# Shaping a minibinder against a GIY-YIG nuclease family protein

The target is a GIY-YIG nuclease family protein, or possibly one domain of it: MKGSYILVVFIQKNITVIIGALGTINFKKGLYFYIGSAMGNSGAATLINRVKRHTSPLENKKIHWHIDYLLNDKNSCICCLYLIPSLQNLECSVANELLNISDGYINKFGSSDCYCISHLLYFKDFKHLNKLFQ

The starting binder has 82 residues: VNYSDLFRKAVEILEDISGQQLTLIVPSEDGGEPRRLDFFKKDGKLYVRSYPASDDPSEAEPEEVPFDEDFSFFRRLLRLLR

The binder's first strand pairs with the target strand around Cys79 to Leu83. Its first helix lies against the target's Ile48, Val51, Lys52 and Thr55, while its Arg36 and Pro57 reach the target's tail, from Leu129 onward. Every structure and outcome here is a computed prediction, untested by experiment.

## The paired strand and its surroundings

Binder Gln21 and Thr23 both make backbone hydrogen bonds with the target strand, and Thr23 also rests on target Tyr82. Do Gln21→Trp and Thr23→Leu enhance predicted affinity over the starting design? No, it is greatly diminished, and no reliable pose emerges. Tryptophan may crowd the pairing, or leucine may suit the strand less than β-branched threonine; the two effects cannot be separated.

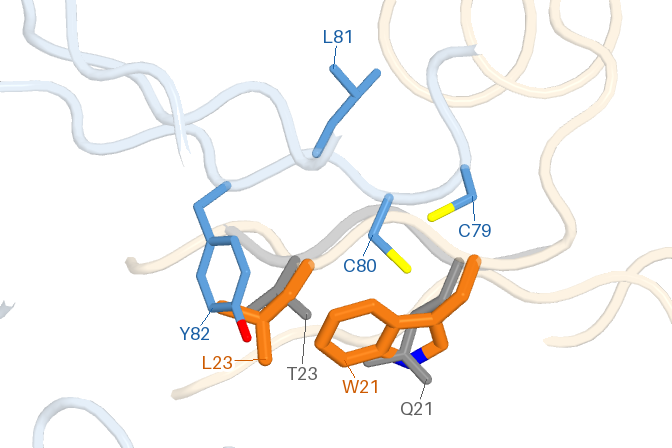
Thr23→Leu and Gln21→Trp near target Cys79, Cys80, Leu81 and Tyr82, with old side chains gray, new ones orange and target residues blue. Here and below, any dashes link polar atoms that lie close in one sampled model; the text goes by what most predictions agree on, which may be fewer bonds.

Binder Gln21 bonds to the backbone of target Leu81, whereas Val48, in the third strand, has no lasting target contact. Do Gln21→Pro and Val48→Leu make a stronger or weaker predicted binder? Much weaker, with no dependable placement. Proline lacks a backbone amide hydrogen and bends strands, so it probably disrupts the pairing, though Leu48 may contribute.

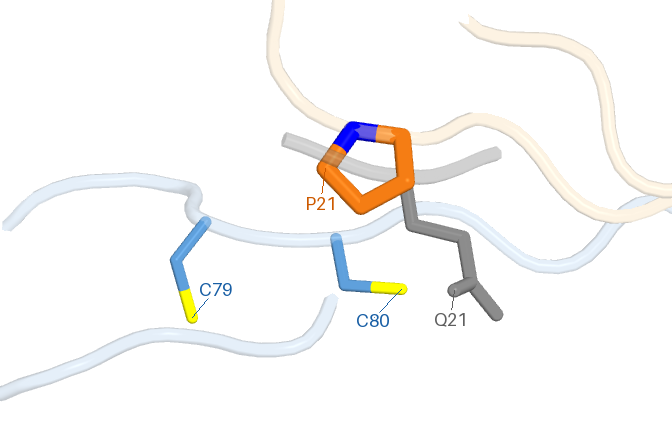
Gln21→Pro beside target Cys79 and Cys80.

Binder Glu12, in the first helix, forms a salt bridge with target Lys52, and Pro57, in a loop, leans on target Asn130. Do Glu12→Tyr and Pro57→Tyr weaken predicted binding? Yes, severely, and the model cannot settle on a pose. Losing proline's rigidity may unsettle the loop, but this pair alone cannot assign the blame.

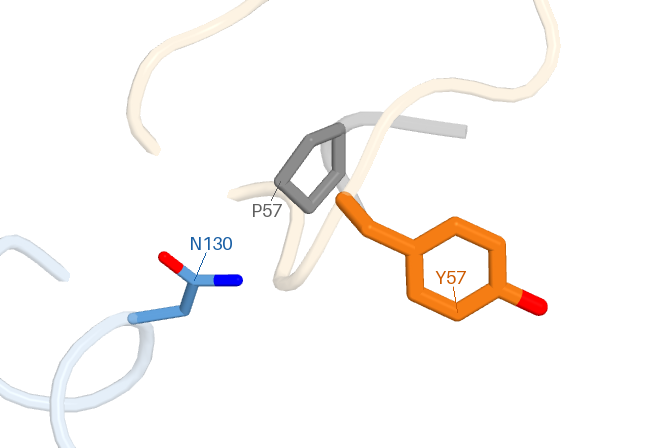
Pro57→Tyr beside target Asn130.

Binder Ile25 bonds to the backbone of target Leu83 and nestles against Ile84 and Phe133; Ala10, in the helix, makes no regular target contact. Is computed affinity enhanced by Ala10→Trp and Ile25→Glu? No, it falls sharply, leaving no trustworthy pose. A charge among nonpolar neighbours is probably costly, and tryptophan could also strain the binder's fold.

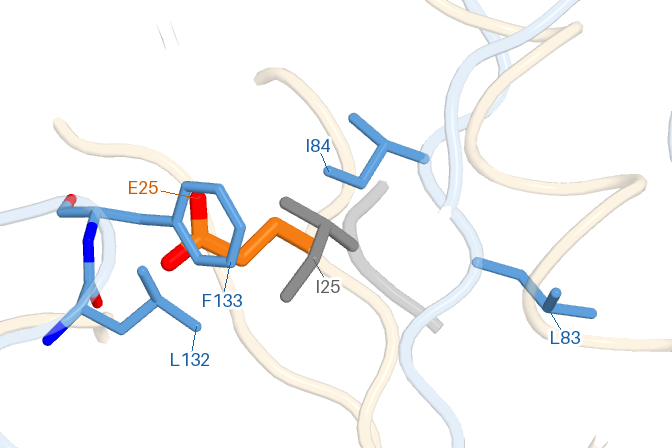
Ile25→Glu, laid onto the earlier design's pose, with target Leu83, Ile84, Leu132 and Phe133.

Binder Gly19, in the loop before the strand, only grazes target Ile78 and Cys79, while Leu22 sits against target Leu81 and Leu83. With Gly19→Leu and Leu22→Val, is the binder predicted to be stronger or weaker? Stronger, and this becomes the best design so far.

Leu19 now covers target Ile78, Cys79 and Leu81, and Val22 keeps both leucine contacts, although binder Ile13 leaves target Val51 and binder Ile17 leaves Leu81. Leucine plausibly fills a nonpolar patch that glycine left bare, while valine suits a strand. Either could drive the gain.

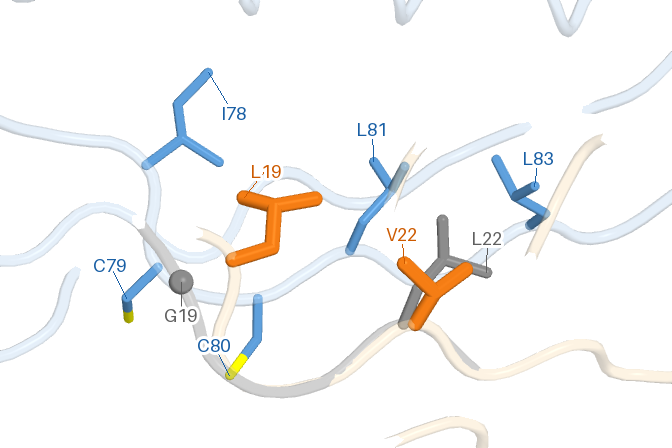
Gly19→Leu and Leu22→Val against target Ile78, Cys79, Cys80, Leu81 and Leu83.

Binder Leu6, in the helix, touches target Met1, and Ile25 still lies against target Ile84 and Phe133. Do Leu6→Gly and Ile25→Gln weaken modelled binding relative to the best design so far? Yes, drastically, with no convincing pose. Both polar replacements at position 25 accompany large losses, suggesting a need for a nonpolar side chain, though glycine may also loosen the helix.

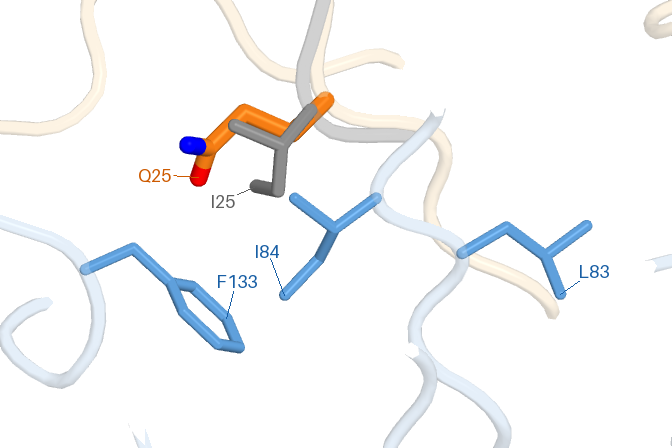
Ile25→Gln with target Leu83, Ile84 and Phe133.

## The helix face and the strand beside it

Binder Glu12 now just brushes target Lys52, and Val22 contacts target Leu81 and Leu83. Do Glu12→Gln and Val22→Met enhance predicted affinity? No, it is much diminished. Both new residues keep those contacts, but binder Arg36 loses its hydrogen bond and packing with target Leu132. A longer side chain at 22 may nudge the binder out of position, though the local contacts hardly explain so large a drop.

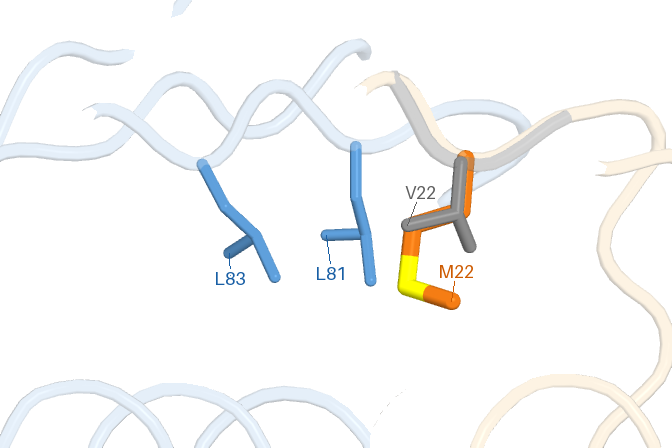
Val22→Met against target Leu81 and Leu83.

Binder Lys9 rests on target Ile48, and Glu12 sits at the fringe of target Lys52. Do Lys9→Arg and Glu12→Arg give a stronger or weaker binder in the model? Weaker. Arg9 stays on Ile48 but brings its positive charge close to Lys52, and Arg12 holds no steady contact. Repulsion is a reasonable inference.

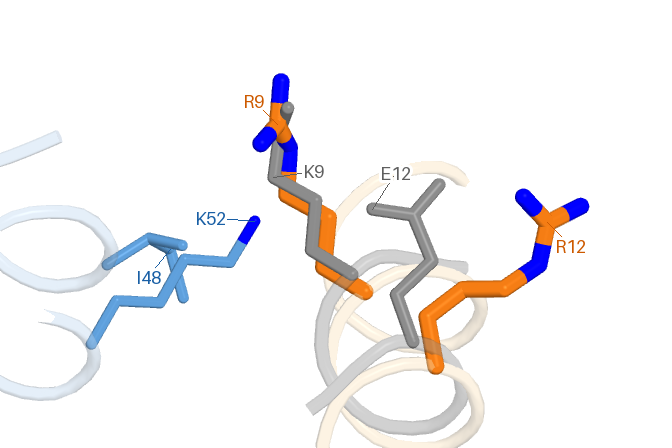
Lys9→Arg and Glu12→Arg near target Ile48 and Lys52.

Now take binder Lys9, on target Ile48, together with Gln21, paired with target Leu81. Do Lys9→Glu and Gln21→Met weaken expected binding? Yes, they do. Glu9 keeps Ile48 and gains a salt bridge to target Lys52, and Met21 keeps the backbone bond, but binder Ile13 slips off Ile48. Lost packing, or the missing polar tip at 21, may outweigh the new charge pair.

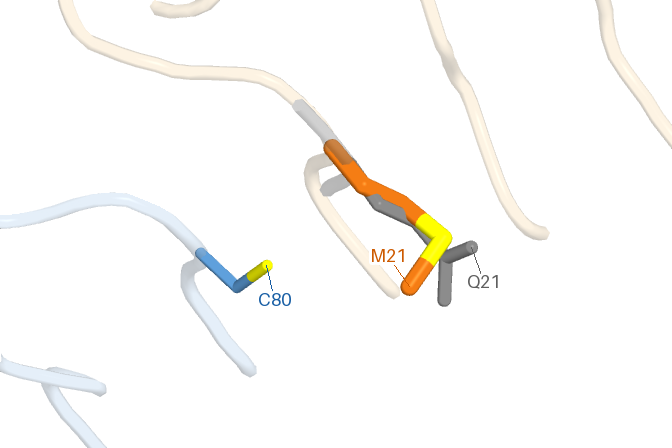
Gln21→Met beside target Cys80.

## The loop entering the strand

Binder Gln20 makes a backbone hydrogen bond with target Cys79; Arg79, in the binder's second helix, has no stable target contact. Does the design with Gln20→Leu and Arg79→His show enhanced predicted affinity? Yes, and both replacements carry forward.

Leu20 keeps the bond and adds packing against target Cys79 and Cys80, while His79 stays uninvolved and binder Arg36 stops packing on target Leu132. Nonpolar contact with the cysteines is the likelier explanation, though an indirect effect of His79 remains possible.

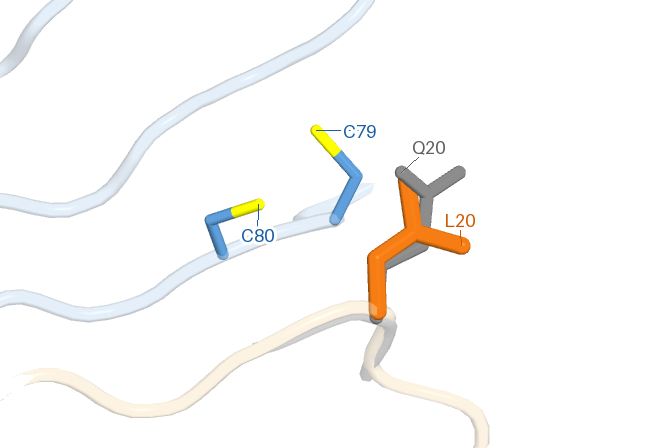
Gln20→Leu against target Cys79 and Cys80.

Binder Glu15, in the helix, has no persistent target partner, and Gln21 holds target Leu81 through the backbone. Is the design with Glu15→Lys and Gln21→Arg a stronger or weaker predicted binder? Stronger, making it the best design so far.

Arg21 keeps the pairing and adds a hydrogen bond to target Tyr82; Lys15 finds no partner. Binder Leu19 picks up target Cys80, while Leu20 loses its packing on both cysteines. Arginine's reach and several hydrogen-bond donors probably help, although the changed charge at 15 could matter too.

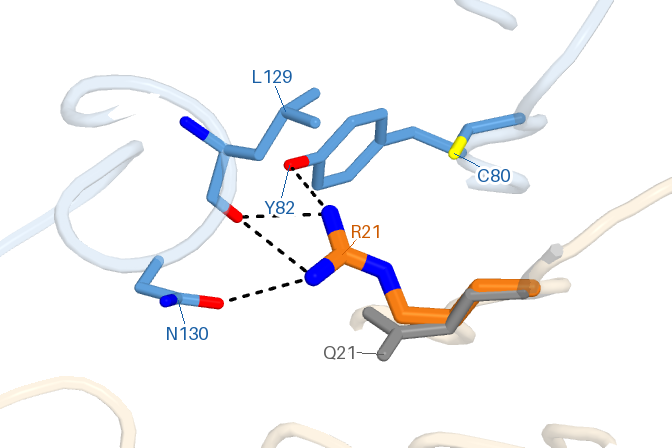
Gln21→Arg with target Cys80, Tyr82, Leu129 and Asn130.

Binder Leu20 retains its backbone bond to target Cys79. Arg36, in the second strand, bonds to the backbone of target Asn130 and Leu132 and lies against the latter. Do Leu20→Tyr and Arg36→Thr weaken computed binding? No, it looks about the same, and neither replacement is kept.

Tyr20 keeps the bond and adds packing on Cys79, while Thr36 lets go of the target. The pose shifts, bringing binder Leu6 onto target Ile48 and taking binder Ile17 off target Thr55. Gains and losses may cancel.

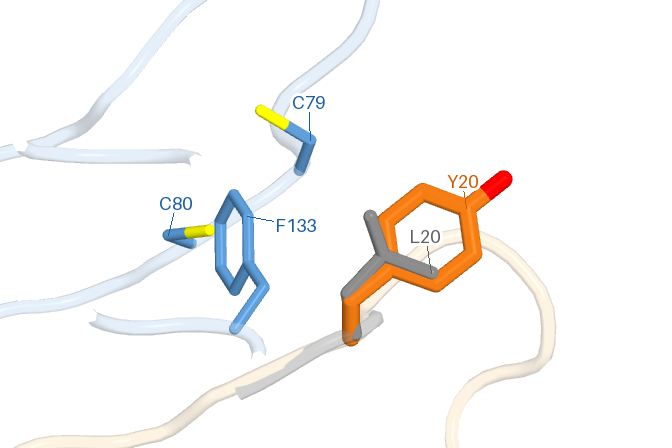
Leu20→Tyr with target Cys79, Cys80 and Phe133.

Binder Asn2 makes no consistent target contact, and Leu20 is paired with target Cys79. Do Asn2→Gln and Leu20→Phe enhance modelled affinity? No, it is comparable, so the best design so far stands. Phe20 keeps the backbone bond and contacts target Cys79 and Cys80, Gln2 skims target Met1, and binder Leu6 gains target Ile48. Position 20 seems to tolerate a ring without clearly profiting from it.

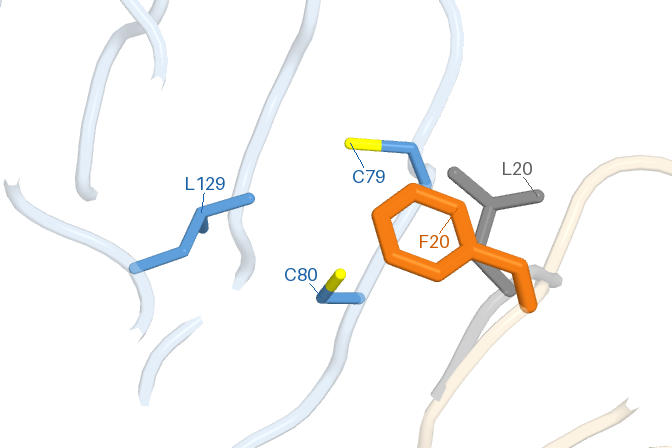
Leu20→Phe with target Cys79, Cys80 and Leu129.

Binder Leu19 covers target Ile78 through Leu81, and Arg21 bonds to target Leu81 and Tyr82. Do Leu19→Phe and Arg21→Lys leave a stronger or weaker predicted binder? Far weaker, and the pose moves.

Phe19 keeps only a glancing contact with Cys79. Lys21 makes backbone bonds with Cys79 and Leu81 and touches Cys80, but loses Tyr82. The rigid ring may not fit where leucine does, and positive charge alone may not substitute for arginine's hydrogen bonding.

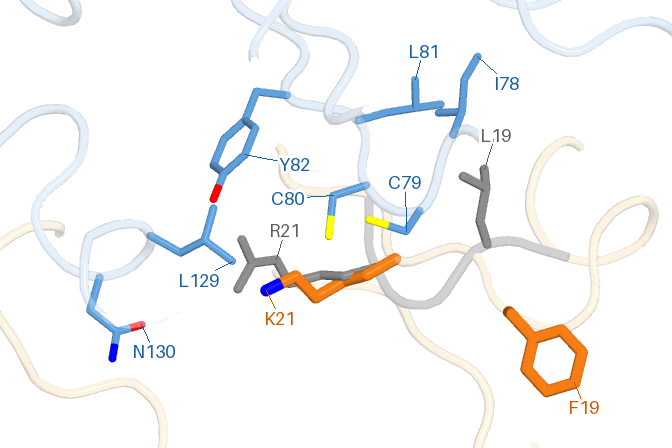
Arg21→Lys and Leu19→Phe with target Ile78 through Tyr82, Leu129 and Asn130.

## The helix and the target's tail

In the best design so far, binder Glu12 again forms a salt bridge with target Lys52, and Ile17 touches target Thr55. Do Glu12→Tyr and Ile17→Ala weaken predicted binding? No, they strengthen it, and both are kept.

Tyr12 scarcely meets Lys52, and Ala17 still reaches Thr55. Binder Leu20 regains packing on target Cys79 and Arg36 adds target Phe133, while Leu19 gives up Cys80. A smaller residue at 17 may let the binder seat better. The salt bridge appears dispensable, which points to Pro57→Tyr as the likelier cause of the earlier loss with Tyr12, although the backgrounds differ.

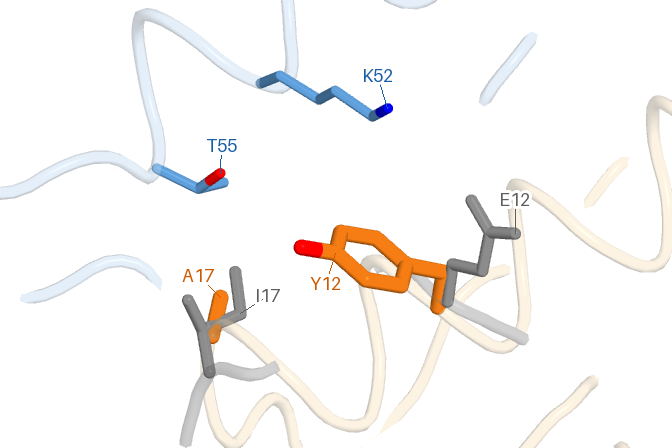
Ile17→Ala and Glu12→Tyr beside target Lys52 and Thr55.

Binder Leu6 contacts target Met1, while Arg36 bonds to the backbone of target Asn130 and Leu132 and lies against Leu132 and Phe133. Do Leu6→Val and Arg36→Ser enhance expected affinity? No, it is greatly diminished, and neither is kept.

Val6 retains Met1, but Ser36 loses the tail, and binder Arg21 loses contacts with target Leu129 and Asn130. Binder Leu24 takes over target Pro85 from Val26, and binder Ser54 meets target Gln134. A looser hold on the tail may contribute, but Thr36 was tolerated alongside Tyr20, so valine's poor fit in a helix may matter as well.

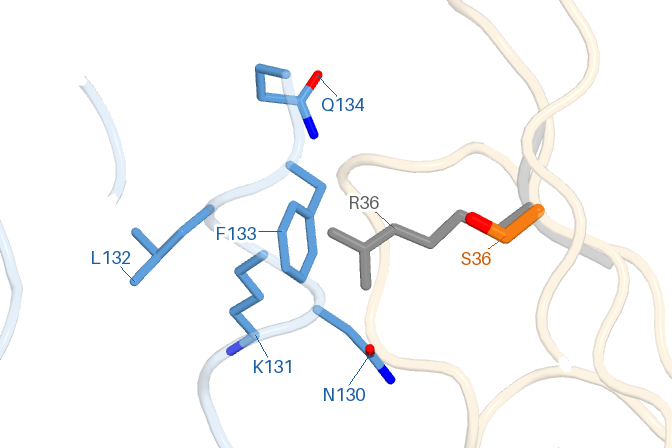
Arg36→Ser beside target Asn130 through Gln134.

## What the target asks of a binder

The best design overall carries Glu12→Tyr, Glu15→Lys, Ile17→Ala, Gly19→Leu, Gln20→Leu, Gln21→Arg, Leu22→Val and Arg79→His. It has a confidently modelled interface and is predicted to bind far better than the start: VNYSDLFRKAVYILKDASLLRVTLIVPSEDGGEPRRLDFFKKDGKLYVRSYPASDDPSEAEPEEVPFDEDFSFFRRLLHLLR

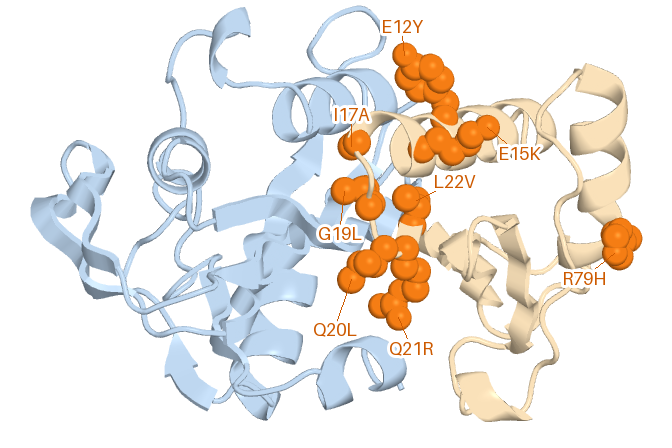
The final complex, with the target pale blue, the binder pale orange and side chains that differ from the start as orange spheres.

The predictions favor unbroken backbone pairing between binder positions 20, 21, 23 and 25 and the target strand from Cys79 to Leu83. Nonpolar side chains flank it: leucine at 19 on target Ile78, Cys79 and Leu81, leucine or an aromatic at 20, compact valine at 22 and Leu24 on the target's leucines, and isoleucine at 25 against Ile84 and Phe133. Binder Thr23 rests on target Tyr82.

They also favor arginine at binder position 21, reaching target Tyr82, Leu129 and Asn130, with Arg36 and Pro57 retained along the tail. On the binder's helix, Leu6 meets target Met1, Lys9 and Ile13 cover Ile48, and alanine suffices against Thr55. A salt bridge to target Lys52 looks optional.

Since every replacement came with a partner, the cautions are inferences. The predictions argue against proline or tryptophan at binder position 21, polar residues at 25, phenylalanine at 19, methionine at 22, shrinking Leu6, and added positive charge near target Lys52.